# Mutational analysis of a nanobody designed against a Methylocella RlpA family protein

The target was a septal ring lytic transglycosylase RlpA family protein from Methylocella sp.

Target sequence: MMSPASVVYADALAGITDEFAVTASYYSSGKVTANGEAFDPDGFTAASRTMPFGTRLALRNPATGRTVVVRVNDRGPFIKGRDLDLARGAAEALGMIEAGVVSLKVARADAPAGRKLAAK

Starting nanobody, numbered sequentially along the chain: QVQLQESGGGLVQAGGSLRLTCALSERIGRRADLGWFRQPPGKEREFVASLLVEDGSTHYTDSVKGRFTISRDNAENTLYLQMNSLKTEDTAVYYCAAELYRGSSGRGSDHYWGQGTQVTVSS

Predicted starting complex, target first:
């Protein structure tokens, strides 16, 4: 089953068995991200201290049951114990705005097991 | 909006020292975290050091511990990075960064980056 990596689907998470938890917050202001892009607060992007730019993450909020796919394009957050900062649009889609800081279940949207993804 | 401007970069021989300065355009009067990142040639921007404004605690990536010191001067709205015992692998563009939090609940933040200052360490 080839994953259409550009779409936020529950199906994108259904076949993924290697989930881990991250502590996530969100941000809504900035001009240029660490990878040189204009920041879009309504976009589906994330900041991470360690993940390579372009990494796609399938995120599920267990409290709301909602899922999104984000792309890492920025660096941060700075605090140990917080793993991701999401653009506001992704946080809204996950239903986490009121909570502010949540635990999310995460899987990479890419095919991790050493297999090459065919260009489609 | 807060603006960050780095200075103090330059060419230095291995074993030397530099002090980087980051001027912030506004006083930081709310919860904030300040930091330095760097981008080595051909690599992605990576974490160097952070300072949490609320309690003054600092954190460093392993490769700079004992050599670099992050500090700030609240009265001057300035963040510093003192870099001692410089190595060629420290060559990079250094960026100042700030995360300014909205309210006490941690609901959302604002991210700011400086334009960068070049540090070149020659052997």
């Amino acid at each position: 089953m080839m994953s259409p990596a550009s779409v936020v689907y529950a199906d994108a998470l259904a076949g993924i068995t290697d989930e881990f938890a991250v502590t996530a917050s969100y941000y809504s202001s900035g001009k240029v991200t660490a990878n040189g892009e204009a920041f879009d607060p309504d976009g589906f992007t994330a900041a991470s201290r360690t993940m390579p730019f372009g990494t796609r993450l399938a995120l599920r909020n267990p409290a709301t049951g909602r899922t999104v796919v984000v792309r890492v394009n920025d660096r941060g957050p700075f605090i140990k114990g917080r793993d991701l900062d999401l653009a506001r649009g992704a946080a809204e889609a996950l239903g986490m705005i009121e909570a502010g800081v949540v635990s999310l279940k995460v899987a990479r949207a890419d095919a991790p097991a050493g297999r090459k993804l065919a260009a489609k | 909006q807060v603006q960050l401007q780095e200075s103090g970069g330059g060419l230095v021989q291995a074993g030397g020292s530099l002090r980087l300065t980051c001027a912030l355009s506004e006083r930081i009067g709310r919860r904030a975290d300040l930091g330095w990142f760097r981008q080595p040639p051909g690599k992605e921007r990576e974490f160097v050091a952070s300072l949490l404004v609320e309690d003054g605690s600092t954190h460093y990536t392993d490769s700079v511990k004992g050599r670099f010191t992050i500090s700030r001067d609240n009265a001057e709205n300035t963040l510093y990075l003192q870099m001692n015992s410089l190595k060629t692998e420290d060559t990079a563009v250094y960026y100042c960064a700030a995360e300014l939090y909205r309210g006490s609940s941690g609901r959302g933040s604002d991210h700011y980056w400086g334009q960068g200052t070049q540090v070149t360490v020659s052997s």

Every structure and binding outcome described here was computed, and none was measured.

## CDR3 and the framework beside target Y26–S29 and F78

Round 1 tested G108D in the binder's CDR3, where the glycine only grazed target Y26. The variant came out about level with the starting design in the prediction and was not kept. The aspartate lay against target Y26 and hydrogen-bonded to the backbone and side chain of target S28, while binder S109 gained a hydrogen bond to target D85. These added contacts brought no clear advantage.

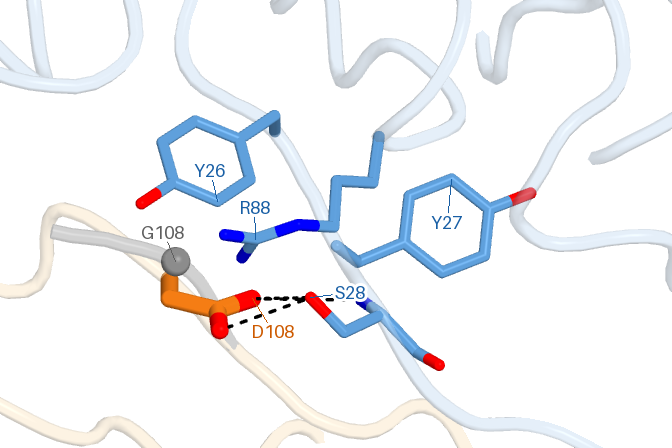
Binder mutation G108D, with the old side chain in gray, the new one in orange and target Y26, Y27, S28 and R88 in blue. Dashes in these pictures mark polar contacts in a single prediction; the discussion ignores those that don't recur across predictions.

In round 2, H111S replaced a CDR3 histidine that rested against target Y27 and D85, hydrogen-bonded to that aspartate and paired its backbone with that of target S29. This design came out far behind the start. It could not be placed reliably on the target, perhaps because serine was too short to fill the space the ring had occupied.

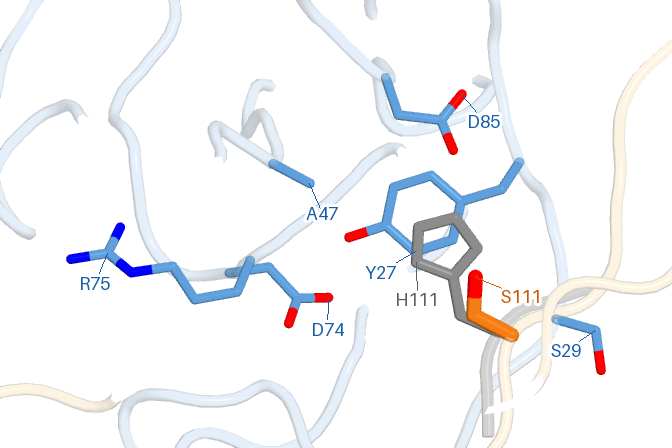
Binder mutation H111S with target Y27, S29, A47, D74, R75 and D85.

Round 3 made G108L, again at the glycine that lightly touched target Y26. The prediction put it far behind the starting design. Leucine contacted target Y26, and binder S109 gained a hydrogen bond to target D85 but lost its backbone pairing with target Y26. A bulky nonpolar group here may have pulled the loop out of alignment.

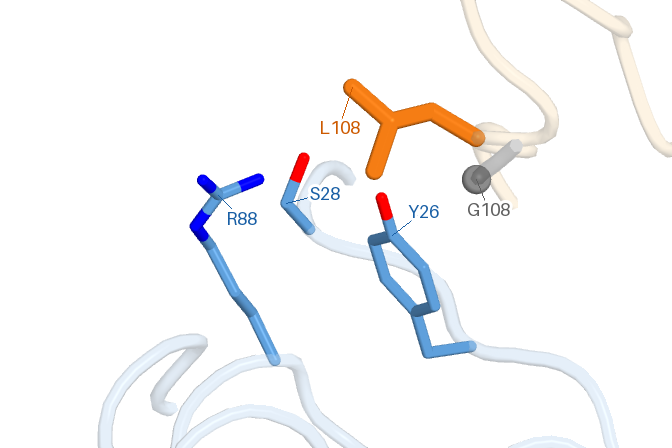
Binder mutation G108L beside target Y26, S28 and R88.

S50D, in round 4, altered a CDR2 serine that sat against target F78. The variant fell far behind the start in the prediction. Aspartate kept that contact, and binder D33 gained a hydrogen bond to the backbone of target I79. The likely cost was burying a negative charge against a nonpolar ring.

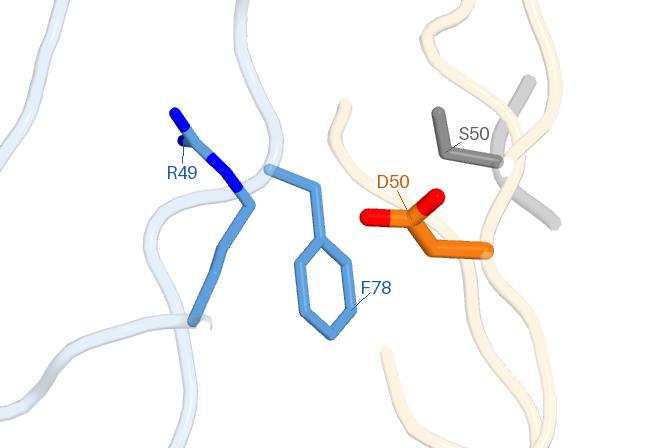
Binder mutation S50D with target R49 and F78.

Round 5 combined S50V/D110Y, changing the serine next to target F78 and a CDR3 aspartate that leaned on target S29. The pair came out far behind the starting design. No dependable binding geometry emerged, so contacts could not explain the loss, and neither mutation could be blamed individually.

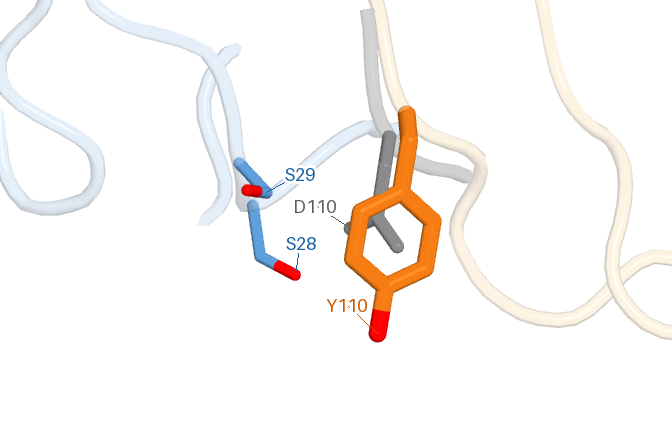
Binder mutation D110Y near target S28 and S29.

Round 6 introduced Y112T at a CDR3 tyrosine in marginal contact with target S29. The predicted standing hardly moved, and the start remained the best design so far. Threonine made no persistent contact with the target, and binder E99 lost its hydrogen bond to the backbone of target F78. Neither that bond nor the tyrosine ring appeared essential.

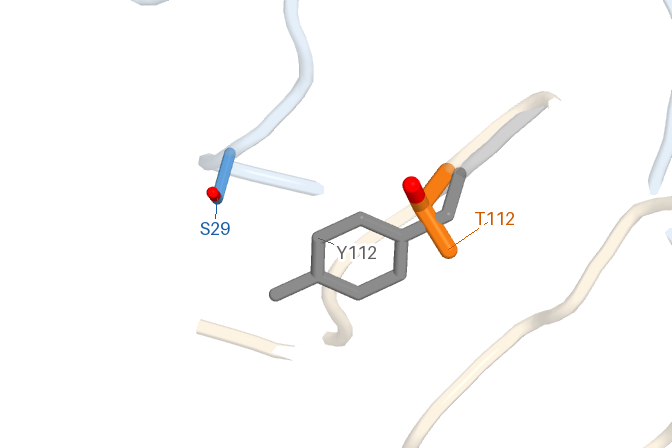
Binder mutation Y112T with target S29.

## CDR3 residues 105–111 along target Y26–S29 and its surroundings

Round 7 tested R107G/G108D. The binder's arginine had only brushed target Y26, E98 and G100, and its neighboring glycine had skimmed target Y26. The double mutant came out ahead in the prediction and became the best design so far. Binder G107 formed a backbone-to-backbone hydrogen bond with target Y26, while D108 lay against that tyrosine and hydrogen-bonded to target S28. New hydrogen bonds also joined the binder's G106 backbone to target R82, and binder S109 to target D85. Since G108D alone had been neutral, the gain probably required R107G, alone or in concert with it. Glycine's flexibility may have let the main chain approach the target strand.

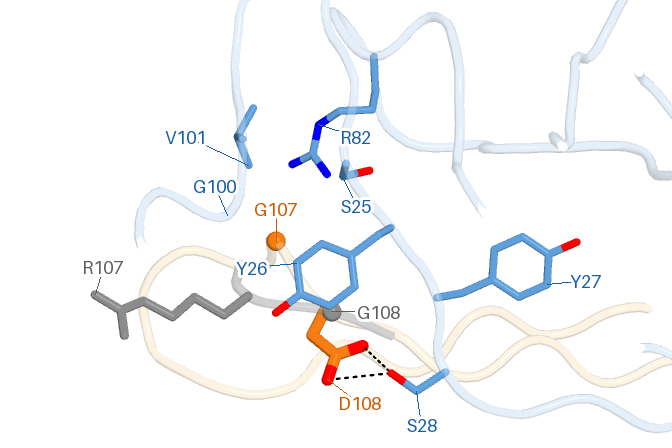
Binder mutations R107G/G108D with target S25, Y26, Y27, S28, R82, G100 and V101.

On this background, round 8 made H111L at the histidine that contacted target Y27, S29 and D85. The variant finished roughly even with the best design so far and was not retained. Leucine kept the backbone bond to target S29 and nestled against target Y27 and F78. Neither it nor binder S109 hydrogen-bonded to target D85, and binder S50 lost contact with target F78. Unlike serine, leucine was probably large enough to make up for lost polar interactions with nonpolar packing.

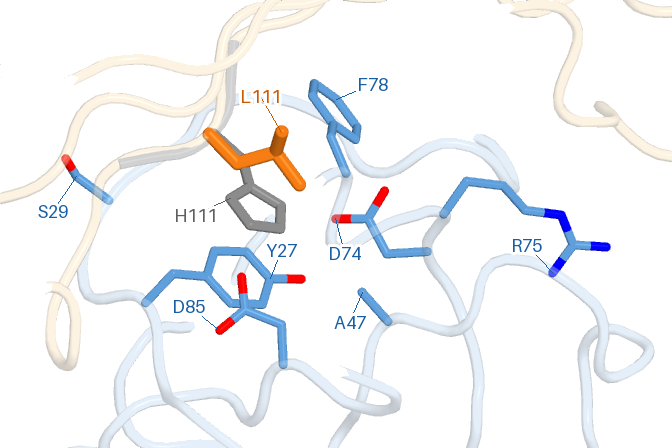
Binder mutation H111L among target Y27, S29, A47, D74, R75, F78 and D85.

In round 9, D110G removed the side chain that had rested on target S29. The prediction placed this variant ahead, and it was carried forward with R107G/G108D. Glycine made only glancing contact with target Y27 and S29, but binder R102 now hydrogen-bonded to target S28 and S29, and binder H111 to the backbone of target R75. The benefit thus seemed indirect, with the loop settling so that other residues could reach the target.

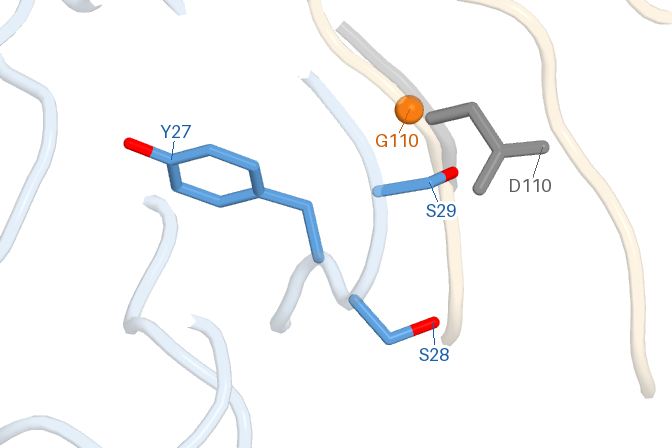
Binder mutation D110G beside target Y27, S28 and S29.

Round 10 examined S105D, at a serine that made faint contact with target R82 and V101. It came out neither ahead nor behind, leaving the best design so far unchanged. The aspartate only skirted target A99, G100 and V101, suggesting a peripheral position with little influence.

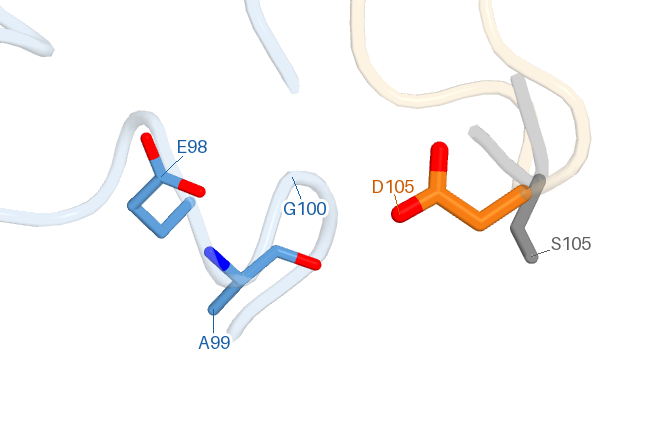
Binder mutation S105D near target E98, A99 and G100.

D108W, in round 11, replaced the aspartate that lay on target Y26 and hydrogen-bonded to target S28. This variant landed far behind in the prediction. Tryptophan scarcely reached target Y26, and binder R102 lost its bonds to target S28 and S29. Together with G108L, the result suggested that this position accommodated large hydrophobic groups poorly, despite the aromatic target residue next to it.

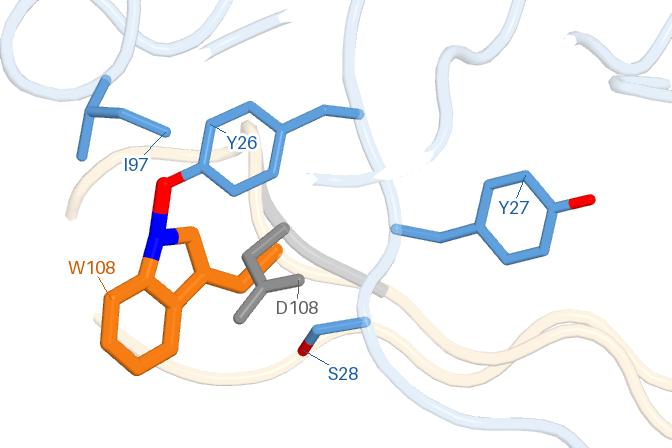
Binder mutation D108W with target Y26, Y27, S28 and I97.

## Binder residues around target F78 and D85

Round 12 paired S50I/G110E. In the best design so far, the serine only grazed target F78, and the glycine was similarly loose against target Y27 and S29. The prediction was close to a tie, and the pair was not adopted. Binder I50 and L52 met target F78, E110 rested on target S29, and binder E44 gained contact with target P52. However, binder H111 lost its bond to the target R75 backbone, and binder Y112 left target G30. These gains and losses may have cancelled. The result also cautioned against attributing the benefit of D110G simply to removal of a negative charge.

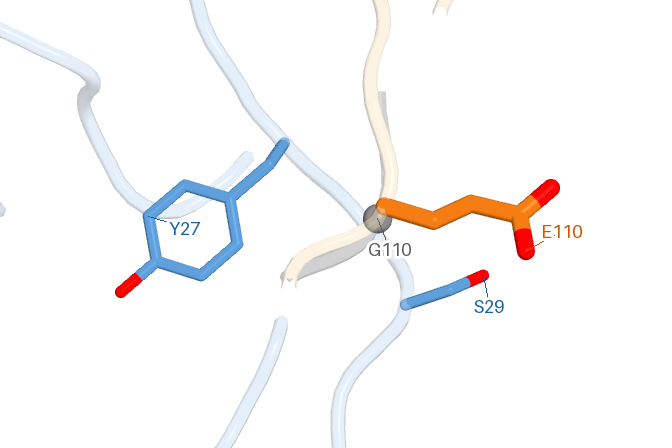
Binder mutation G110E with target Y27 and S29.

Round 13 made G35N/S109N. The CDR1 glycine lightly touched target F78, whereas the CDR3 serine paired with the backbone of target Y26 and S28 and hydrogen-bonded to target D85. The design came out behind the best so far. Binder N35 contacted target F78, and N109 kept the serine's bonds while adding a hydrogen bond to target S25. Binder D33 and Y101 gained bonds to the backbone of target I79, as did binder R45 to that of target A34. Against this, binder A97 lost contact with target F78, and binder R102 no longer bonded to target S28 and S29. Those losses may have outweighed the additions, although the two mutations' effects could not be separated.

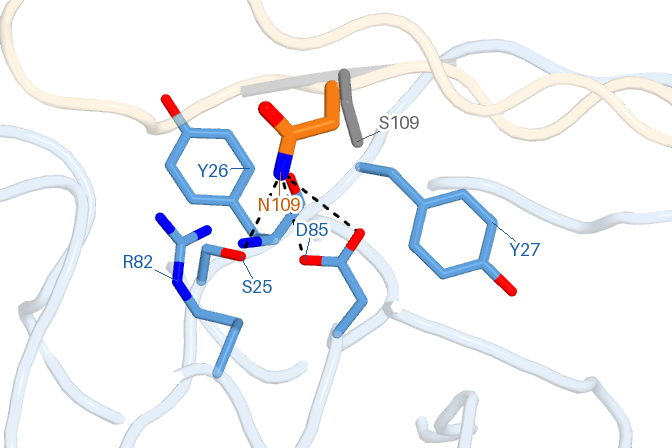
Binder mutation S109N with target S25, Y26, Y27, R82 and D85.

In round 14, S109Y alone changed the serine bonded to target Y26, S28 and D85. The prediction left it behind the best design so far. Tyrosine pressed against target Y27 and R82, lacked the bond to target D85, and shifted its backbone pairing to target S28 and S29. Binder D33 and E99 formed salt bridges with target R82, and binder S50 bonded to the target F78 backbone, but binder R102 again lost its bonds to target S28 and S29. A side chain larger than serine plausibly disturbed the seating of the loop.

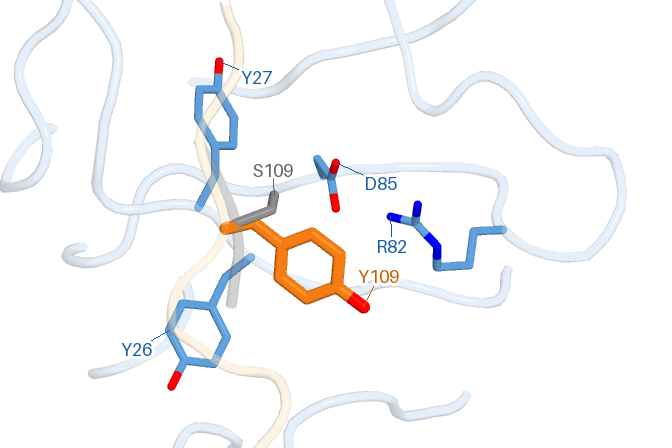
Binder mutation S109Y beside target Y26, Y27, R82 and D85.

Round 15 tested H111E, at the histidine that now lay against target Y27 and D85 and hydrogen-bonded to target S29, R75 and D85. It came out far behind in the prediction. No trustworthy bound arrangement was found. Glutamate would have brought a negative charge near target D85 and D74, making repulsion a likely cause, particularly as uncharged leucine had been tolerated.

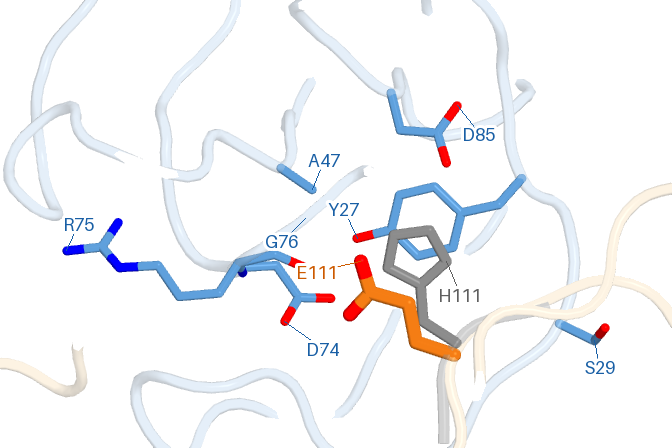
Binder mutation H111E, laid onto the earlier design's pose, with target Y27, S29, A47, D74, R75, G76 and D85.

Round 16 introduced E99I in CDR3. The glutamate had contacted target P77 and F78 and hydrogen-bonded to the latter's backbone, while sitting near the like charge of target D85. This variant came out ahead in the prediction and became the best design so far. Isoleucine preserved the contacts with target P77 and F78 without the hydrogen bond. It probably suited those nonpolar rings better and relieved the repulsion from target D85.

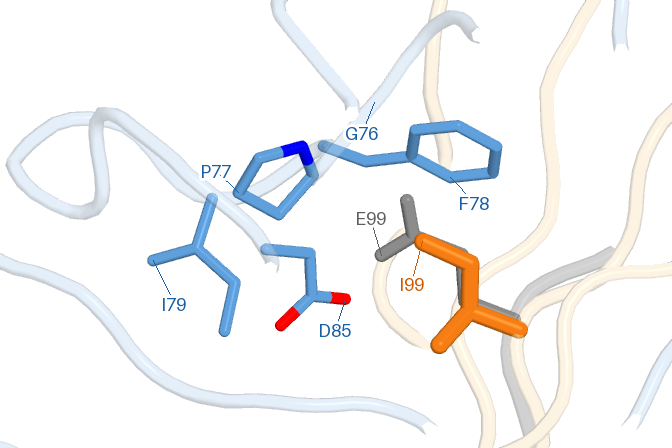
Binder mutation E99I with target G76, P77, F78, I79 and D85.

Round 17 combined G35L/H111V, changing the glycine at the edge of target F78 and the histidine that engaged target Y27, S29, R75 and D85. The pair ended far behind in the prediction and was not kept. Its position on the target was uncertain. Leucine may have crowded target F78, or the short, branched valine may have filled the histidine's site poorly, but neither mutation was tested alone.

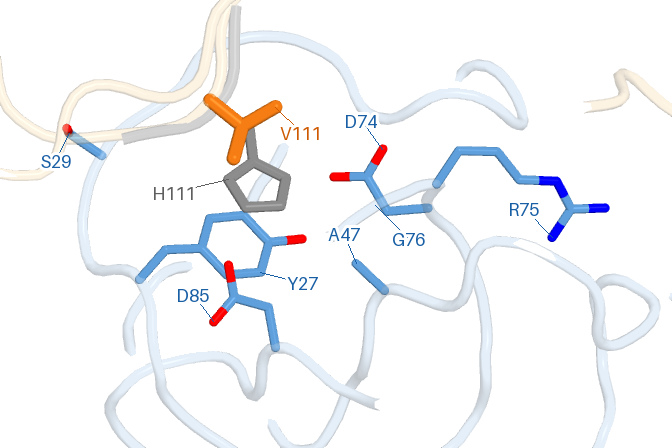
Binder mutation H111V, laid onto the earlier design's pose, with target Y27, S29, A47, D74, R75, G76 and D85.

## The interface as a whole

The best design overall carried E99I/R107G/G108D/D110G. It came out far ahead of the starting nanobody in the prediction, with a confidently modelled interface.

Final sequence: QVQLQESGGGLVQAGGSLRLTCALSERIGRRADLGWFRQPPGKEREFVASLLVEDGSTHYTDSVKGRFTISRDNAENTLYLQMNSLKTEDTAVYYCAAILYRGSSGGDSGHYWGQGTQVTVSS

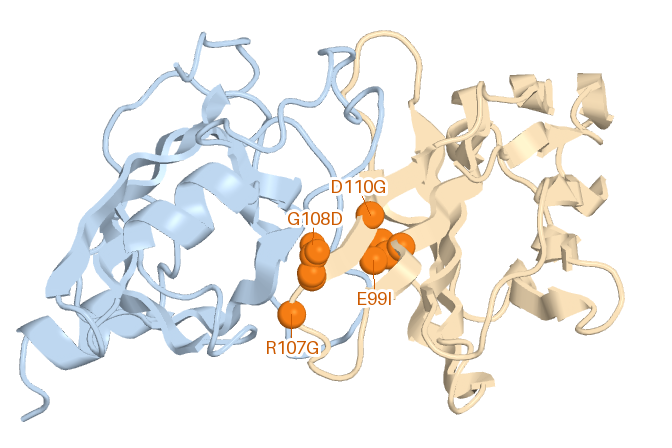
The whole final complex, with the target in pale blue, the binder in pale orange and side chains that differ from the start as orange spheres.

The predictions favored a CDR3 whose backbone paired with target Y26, S28 and S29 through binder positions 107, 109 and 111. Glycine at 107 together with aspartate at 108, serine at 109 and glycine at 110 suited this arrangement, with binder R102 reaching target S28 and S29. Binder position 111 called for a sizeable uncharged side chain against target Y27: histidine, which also hydrogen-bonded to target D85, or leucine.

Around target P77, F78 and I79, the favored surface was largely nonpolar, formed by binder F37, L52, A97 and I99, with D33 and S50 alongside. The framework also contributed contacts that were never tested by mutation, including a salt bridge from binder E44 to target R75 and the seating of binder W113 against target A34 and R75 with a hydrogen bond to target D74.

On the binder, the predictions disfavored bulky hydrophobic residues at 108, tyrosine and possibly other larger residues at 109, serine at 111, and acidic side chains at 50, 99 and 111. Overall, they favored preserving the backbone pairing and keeping added negative charge away from target F78 and D85 over simply accumulating contacts.